# Designing an antibody against YoeB

The target is a putative YoeB mRNA interferase from Gammaproteobacteria, a member of a family of bacterial toxins that cleave messenger RNA.

Target sequence: MRSISFINDSWHDYVTLEATDKKRHKKLNGIIKEMLRSDEPSQGTGQPEALKHEYSGCYSRHLSKKERLIYRFDDECIYIVSISGHYGDH

The binder is an antibody Fv, made of a heavy and a light variable domain.

Starting design: VH: EVQLVQSGGGLVKPGGSLRLSCAASGITFSNKRVSWVRQAPGKGLEWVSVIRRGGKTYYADSVKGRFTISRDNSKNTLYLQMNSLRAEDTAVYYCARDEHDSHSTPYIEYWGQGTLVTVSS VL: DIQMTQSPSSLSASVGDRVTITCRASQSIINFLNWYQQKPGKAPKLLIYAASSLQSGVPSRFSGSGSETEFTLTISSLHPDDFATYYCQQTFQSPSYTFGQGTKVEIK

Computed backbone of the complex, before any changes:
């Protein structure tokens, strides 16, 4: 089972999300639990998508209509890169 | 107070064997990613081998099949068994423990003092 | 493996100089980039992790910047204690956390 790490400001954003948007916080918790139990965090709920360009090697999943989880993983850890995810805003 | 204390180096002929040790105090090696990193004289740092918290091991291509990393959790000690040694294995060998908290990317905070291995005829 | 290329390989500088060392990754590593200082006969010492986070006890004259593929270590005003070799390291691609080849900072 992998460990989890919230890099940069993502831990603060995670804690803030609990107070500001309980629905997305609950969705994110469900995705995190799913990823920690899975051998394949590239698959699962929220329509995982491999990202390109500056986020090459990362994936996104939907948290809501407009908000995305950006994450990556190796065989030891899942890294939460961004909770507000703006990939594709270009 | 954290210390990683290394031993087991020395001079050996090509084809010979040595076993390096790294004993930790103030921190544990169990459930941690622990590595060997080497530095040839006048050269840079080169990753050699890692044992992950689940016990799976990996090696650089240059040492694969000749070196074996292991740890003894009861002694809080990391080992590197080096067989079929070659001249290009001559280096200072460091043990290193990754620090990885839930709020950062991985980095190496704790290093042993280094152990010289010289492979020469 | 991800290749890490440092420049310059060496430089000469005087006490008080601003020193800049660059590190380029062969692919994006986001901010999974560390900087280490090594003095002769000693183990490396962590200076900066996550590209720009200063390790506890490291003087504020050291700073890191950059993301994705290009990273910079800056020493704003060189001290006698700073003459050393500096290495970058990526920790994006497991299991091999590769290092740059090093940059030696020498007294002018």
């Amino acid at each position: 089972m992998r460990s989890i790490s919230f890099i940069n400001d993502s831990w603060h954003d995670y804690v803030t999300l609990e107070a500001t948007d309980k629905k997305r916080h609950k969705k994110l918790n469900g995705i995190i639990k799913e990823m920690l139990r899975s051998d394949e965090p590239s698959q699962g709920t929220g329509q995982p998508e491999a990202l390109k360009h500056e986020y090459s090697g990362c994936y996104s999943r939907h948290l809501s209509k407009k908000e995305r989880l950006i994450y990556r993983f190796d065989d030891e850890c899942i890294y939460i890169v961004s909770i507000s995810g703006h990939y594709g805003d270009h | 107070e954290v210390q990683l204390v290394q031993s087991g180096g020395g001079l050996v002929k090509p084809g010979g064997s040595l076993r390096l040790s790294c004993a930790a105090s103030g921190i544990t090696f169990s459930n941690k990613r622990v590595s060997w990193v080497r530095q040839a004289p006048g050269k840079g740092l080169e990753w050699v081998s890692v044992i992950r918290r689940g016990g799976k091991t990996y090696y650089a291509d240059s040492v694969k099949g000749r070196f074996t990393i292991s740890r003894d959790n009861s002694k809080n000690t990391l080992y590197l068994q080096m067989n079929s040694l070659r001249a290009e294995d001559t280096a200072v060998y460091y043990c290193a423990r990754d620090e990885h908290d839930s709020h950062s990317t991985p980095y190496i905070e704790y290093w042993g003092q280094g152990t010289l291995v010289t492979v020469s005829s | 493996d991800i290749q890490m290329t440092q420049s310059p390989s060496s430089l000469s500088a005087s006490v008080g100089d601003r020193v800049t060392i660059t590190c380029r990754a062969s692919q994006s590593i986001i901010n999974f980039l560390n900087w280490y200082q090594q003095k002769p006969g000693k183990a490396p010492k962590l200076l900066i992790y996550a590209a720009s986070s200063l390790q506890s006890g490291v003087p504020s004259r050291f700073s890191g910047s950059g993301s994705e593929t290009e990273f910079t270590l800056t020493i704003s005003s060189l001290h006698p204690d700073d003459f050393a070799t500096y290495y970058c390291q990526q920790t994006f691609q497991s299991p091999s956390y590769t290092f740059g080849q090093g940059t030696k900072v020498e007294i002018k």

The site comprises the target's strand residues Ser3 to Phe6, Arg72, Asp74, Cys77, Tyr79 and Val81, and its loop residues Ile7, Asn8, Glu54 to Cys58, Asp75 and Glu76. Numbering runs sequentially along each chain, not by an antibody scheme. Binder residues are labelled heavy or light, and the CDRs are the antibody's binding loops.

All structures and outcomes here are computed predictions, untested by experiment. The starting design, which the model cannot place reliably on the target, is the first lead.

Trial 1. Heavy arginine 52 to aspartate, in CDR-H2, scores below the starting design. Neither version has a dependable pose, so contacts cannot explain why reversing the charge does harm.

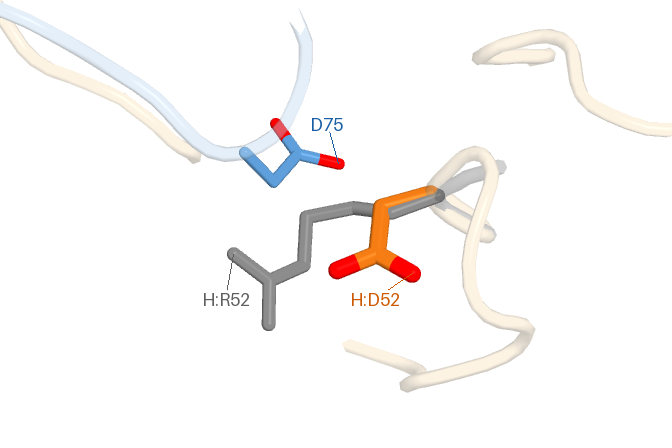
Heavy arginine 52 to aspartate near target Asp75, with the old binder laid onto the new pose; the old side chain is gray, the new orange and the target's residues blue. In every panel, a dashed line is a polar contact in that particular model; only those that persist from model to model count as bonds in the text.

Trial 2. Light tyrosine 97 to arginine, in CDR-L3, leaves predicted affinity about the same. Trading an aromatic ring for a positive charge does not settle the binder's placement, and the lead stays.

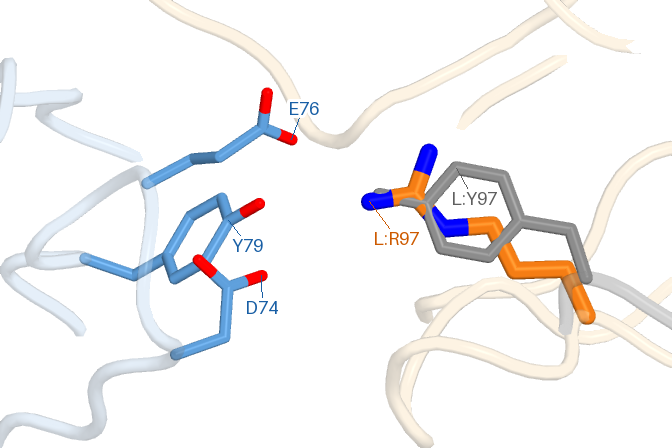
Light tyrosine 97 to arginine, with target Asp74, Glu76 and Tyr79.

Trial 3. Heavy arginine 52 to serine is predicted to be helpful and gives a new lead. A credible pose emerges, with the serine against the target's Glu76. Since serine outperforms both arginine and aspartate, this position probably suits a small, uncharged side chain.

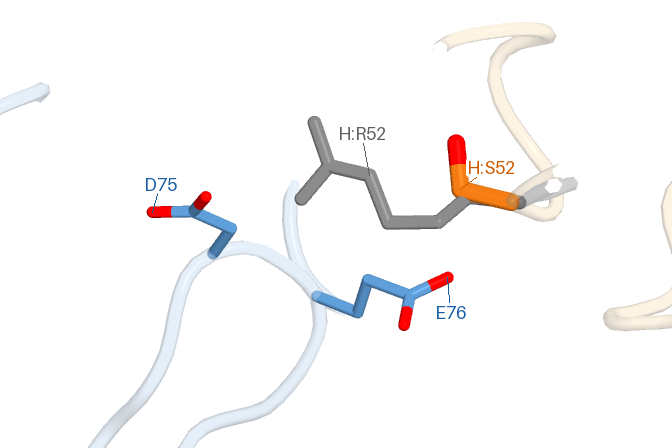
Heavy arginine 52 to serine, with target Asp75 and Glu76.

Trial 4. Light serine 94 to alanine, in CDR-L3, is predicted to be harmless but no help, and is not kept. Both residues rest against the target's Asp74, so the hydroxyl seems dispensable.

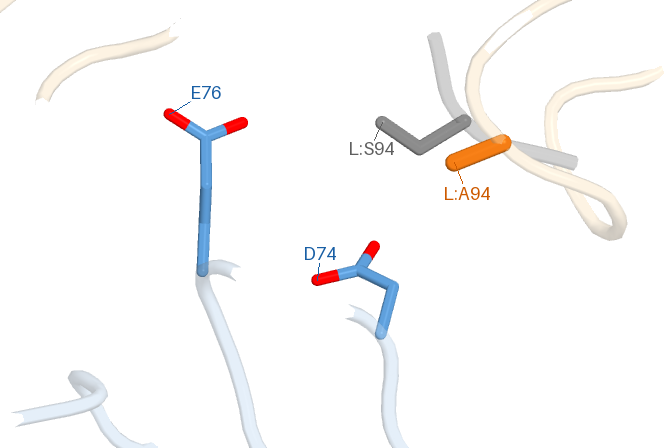
Light serine 94 to alanine, with target Asp74 and Glu76.

Trial 5. With heavy arginine 33 to isoleucine, in CDR-H1, the modelled interaction gets weaker. The arginine forms a salt bridge with the target's Glu76. A hydrocarbon side chain cannot replace that charge pairing, which may be why the pose becomes uncertain.

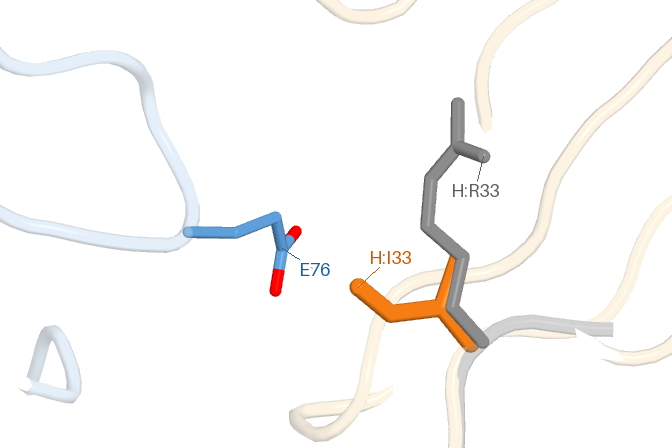
Heavy arginine 33 to isoleucine, with target Glu76.

Trial 6. Heavy serine 52 to arginine, together with heavy serine 104 to asparagine in CDR-H3, scores far below the current lead. The serines had provided contact with the target's Glu76 and a backbone hydrogen bond to its Ser5, respectively, and now no reliable pose remains. Undoing trial 3 is a likely cause, although the asparagine's share is unknown.

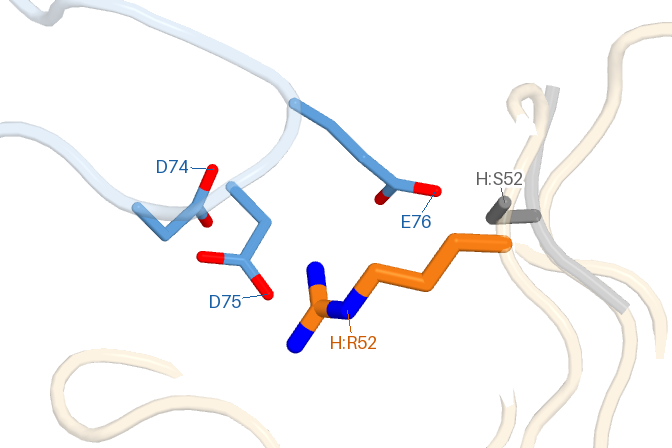
Heavy serine 52 to arginine, with target Asp74, Asp75 and Glu76.

Trial 7. Light phenylalanine 32 to histidine, in CDR-L1, is expected to make a weaker binder. The phenyl ring lies against the target's Ile7, Arg72 and Tyr79, whereas the variant cannot be placed with confidence. The smaller, more polar histidine presumably covers this patch less well.

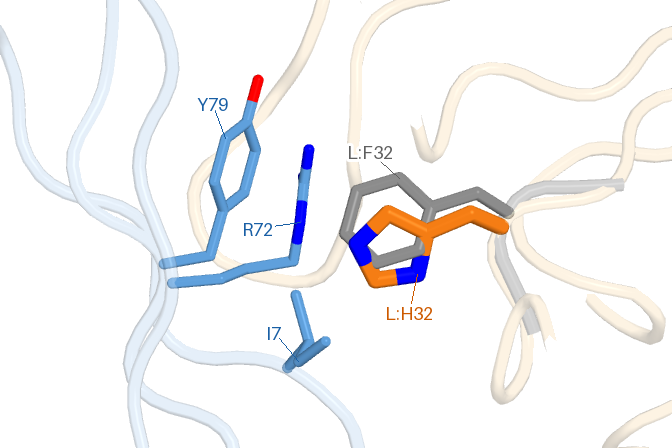
Light phenylalanine 32 to histidine, with target Ile7, Arg72 and Tyr79.

Trial 8. For heavy arginine 33 to threonine, predicted affinity is lower. The arginine's salt bridge to the target's Glu76 is given up, and the pose is again in doubt. With polar and nonpolar replacements both losing, arginine's charge and reach appear to matter.

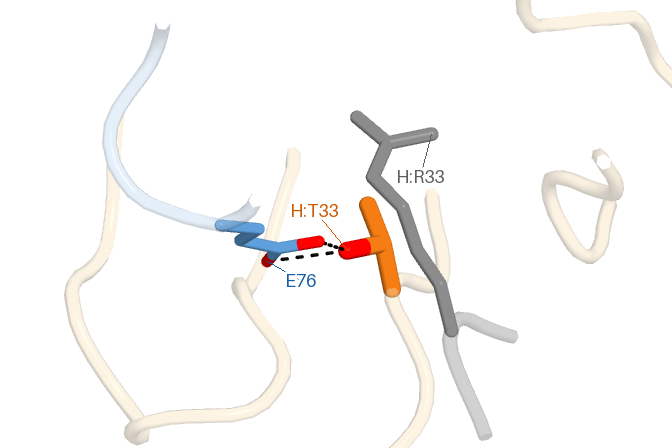
Heavy arginine 33 to threonine, with target Glu76.

Trial 9. Heavy histidine 103 to tryptophan, in CDR-H3, scores level with the current lead and is set aside. The larger ring still touches the target's Trp11 but loses histidine's hydrogen bond to it. Heavy Ser102 gains one to the backbone of the target's Ile4, perhaps compensating.

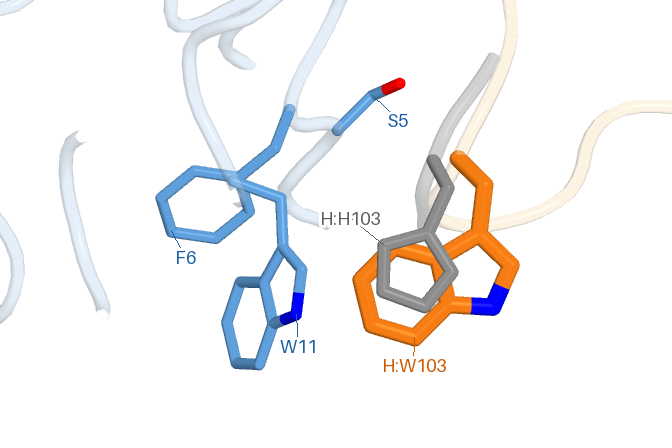
Heavy histidine 103 to tryptophan, with target Ser5, Phe6 and Trp11.

Trial 10. Heavy aspartate 101 to threonine in CDR-H3, with light asparagine 31 to arginine in CDR-L1, barely changes the modelled interaction, so neither is kept. The threonine preserves a backbone hydrogen bond to the target's Ser5, while the arginine preserves a hydrogen bond to its Asn8 and also leans against it. Elsewhere, heavy Arg53 gains contact with the target's Glu76, and light Ser94 leaves its Asp74.

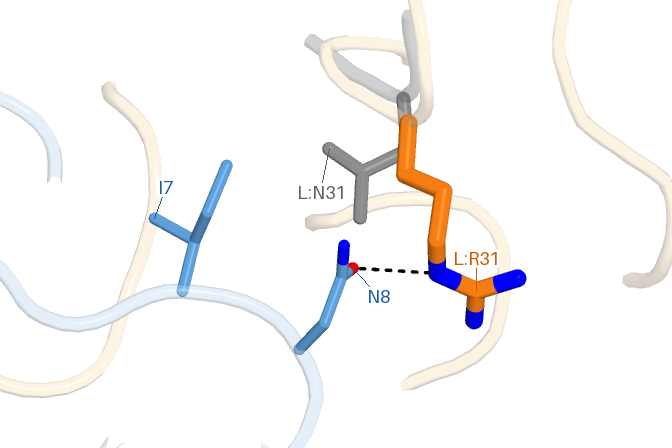
Light asparagine 31 to arginine, with target Ile7 and Asn8.

Trial 11. Heavy serine 104 to glycine is predicted to be neutral, and the lead stands. The hydrogen bond to the target's Ser5 comes from the binder's backbone, so it survives without a side chain. Heavy Arg53 again moves against the target's Glu76 without evident benefit.

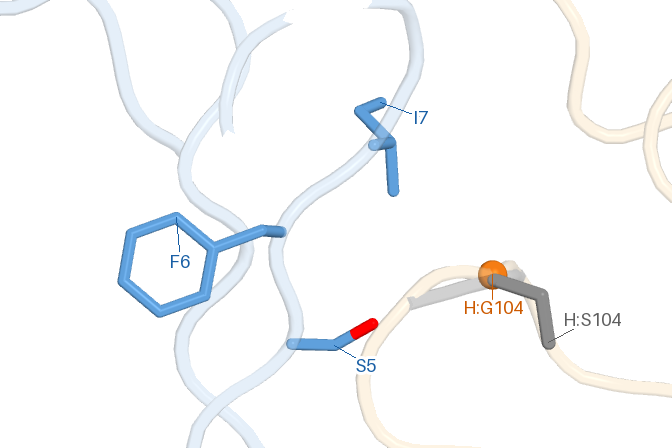
Heavy serine 104 to glycine, with target Ser5, Phe6 and Ile7.

Trial 12. With heavy aspartate 101 to serine and light phenylalanine 92 to tyrosine, in CDR-L3, predicted affinity is higher, and both are carried forward. The serine retains the backbone bond to the target's Ser5. The tyrosine retains the packing and backbone hydrogen bond with the target's Arg72, and adds a hydrogen bond to the backbone of its Ser56. Tyrosine's extra hydroxyl is a plausible source of the gain, but neither mutation is tested alone.

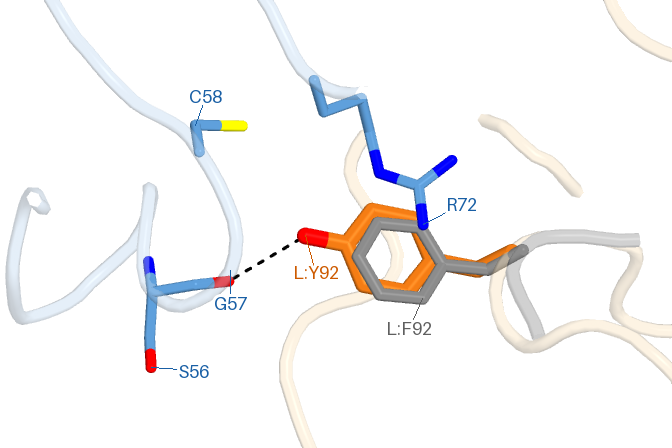
Light phenylalanine 92 to tyrosine, with target Ser56, Gly57, Cys58 and Arg72.

Trial 13. Heavy threonine 105 to glycine, in CDR-H3, scores above the current lead and replaces it. The threonine sat against the target's Ile7, while the glycine only grazes that residue and Tyr79. However, heavy Ser102 and His103 gain backbone hydrogen bonds to the target's Ser5, suggesting that glycine lets the loop settle along that strand. Light Glu68 also ends its unfavorable approach to the target's like-charged Glu54. In exchange, heavy Ser52 loses contact with the target's Glu76, and heavy His103 loses its hydrogen bond to Trp11.

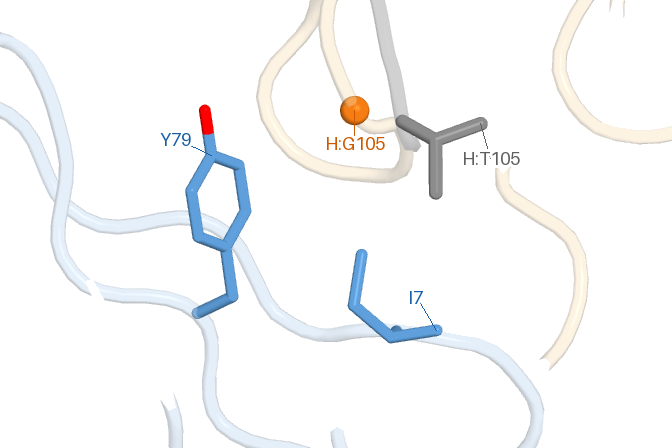
Heavy threonine 105 to glycine, with target Ile7 and Tyr79.

Trial 14. Heavy arginine 53 to glycine in CDR-H2, with heavy histidine 100 to glutamine in CDR-H3, is expected to give a stronger binder, which becomes the lead. The glycine keeps a backbone hydrogen bond to the target's Glu76, but gives up arginine's salt bridge and packing there and its bond to the target's Met1 backbone. The glutamine stays against the target's Cys77 and adds a hydrogen bond to its Tyr79, while heavy Ser101 loses its bond to Ser5. The new amide contact may outweigh these losses, though the two mutations cannot be judged separately.

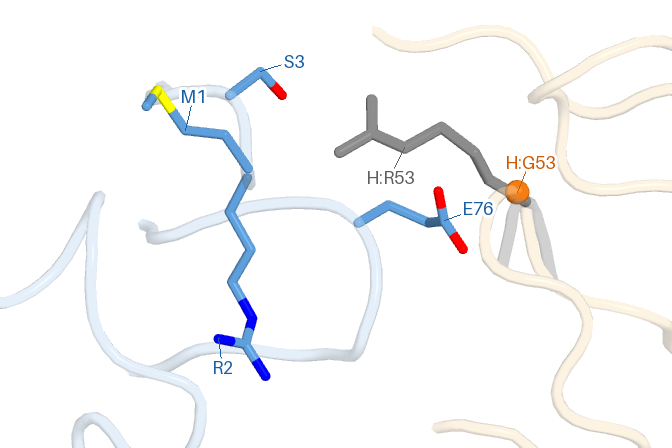
Heavy arginine 53 to glycine, with target Met1, Arg2, Ser3 and Glu76.

Trial 15. When heavy serine 101 to histidine accompanies light phenylalanine 32 to glutamine, the modelled interaction gets much weaker. The serine only brushed the target's Ser5, whereas the phenylalanine covered its Ile7, Arg72 and Tyr79. The variant has no trustworthy pose. Trial 7 points to the lost ring, but the bulkier histidine could contribute too.

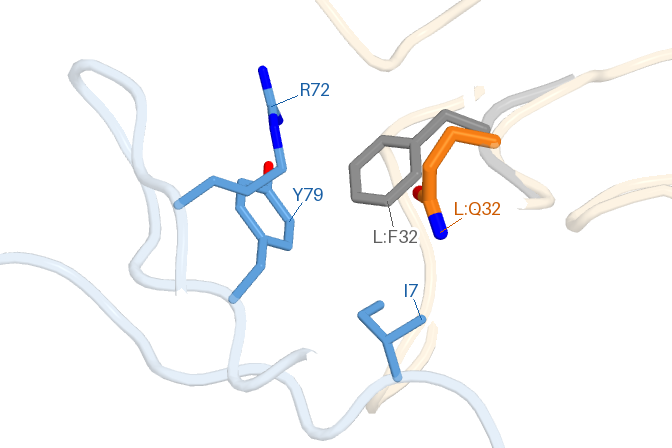
Light phenylalanine 32 to glutamine, with target Ile7, Arg72 and Tyr79, the variant laid onto the earlier design's pose.

Trial 16. Light asparagine 31 to glutamate plus light tyrosine 92 to phenylalanine is predicted to be very harmful. In the current lead, the asparagine hydrogen-bonds to the target's Asn8 and the tyrosine to its Ser56 backbone; the variant's placement is unresolved. Phenylalanine lacks the hydroxyl, and glutamate, unlike asparagine or arginine, has no side-chain hydrogen to donate. Either change could be responsible.

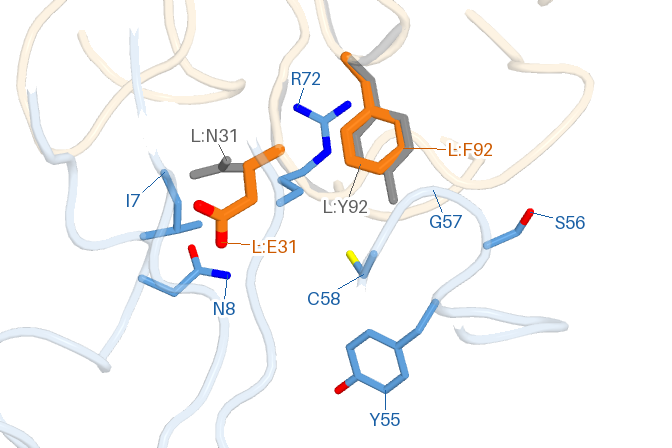
Light tyrosine 92 to phenylalanine and asparagine 31 to glutamate, with target Ile7, Asn8, Tyr55 to Cys58 and Arg72, the variant laid onto the earlier design's pose.

Trial 17. Heavy glutamine 100 to leucine, with light isoleucine 30 to leucine in CDR-L1, lowers predicted affinity and is dropped. The leucines maintain contact with the target's Cys77 and Val81, respectively, and heavy Ser101 regains its backbone bond to Ser5. The hydrogen bond to the target's Tyr79 disappears, which is the likeliest explanation, although the light-chain change may also count.

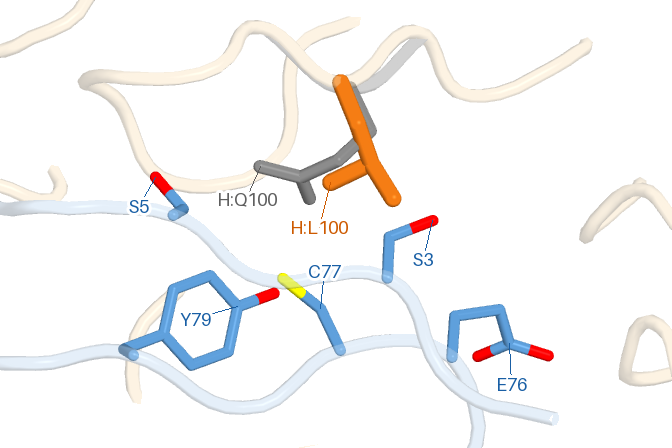
Heavy glutamine 100 to leucine, with target Ser3, Ser5, Glu76, Cys77 and Tyr79.

The best design is that of trial 14, carrying heavy Ser52, Gly53, Gln100, Ser101 and Gly105, and light Tyr92. It scores far above the start, although its predicted interface is only moderately confident.

Final design: VH: EVQLVQSGGGLVKPGGSLRLSCAASGITFSNKRVSWVRQAPGKGLEWVSVISGGGKTYYADSVKGRFTISRDNSKNTLYLQMNSLRAEDTAVYYCARDEQSSHSGPYIEYWGQGTLVTVSS VL: DIQMTQSPSSLSASVGDRVTITCRASQSIINFLNWYQQKPGKAPKLLIYAASSLQSGVPSRFSGSGSETEFTLTISSLHPDDFATYYCQQTYQSPSYTFGQGTKVEIK

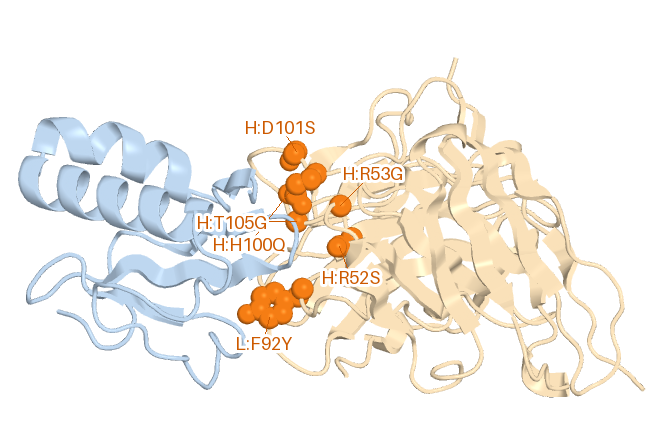
The final complex, with the target pale blue, the binder pale orange and side chains that differ from the start as orange spheres.

At the target's acidic Asp75 and Glu76, the predictions favor a long, positive arginine at heavy 33 and a small, neutral serine at heavy 52. In the final model, these touch Glu76 and Asp75, respectively, with hydrogen bonds supplied by heavy Gly53 and Tyr58. Along the target's Ser5 and Phe6, the predictions favor backbone hydrogen bonds from heavy 102 to 104, apparently helped by glycine at heavy 105.

They also favor a nonpolar ring at light 32, over the target's Ile7, Arg72 and Tyr79. Evidence from paired mutations suggests glutamine at heavy 100 for the target's Tyr79, tyrosine at light 92 for its Ser56 and Arg72, and a hydrogen-bond donor at light 31 for its Asn8. The changes to avoid, on these predictions, are charge at heavy 52, short neutral residues at heavy 33, polar replacements at light 32 and, more tentatively, loss of the hydrogen-bonding groups at heavy 100 and light 92.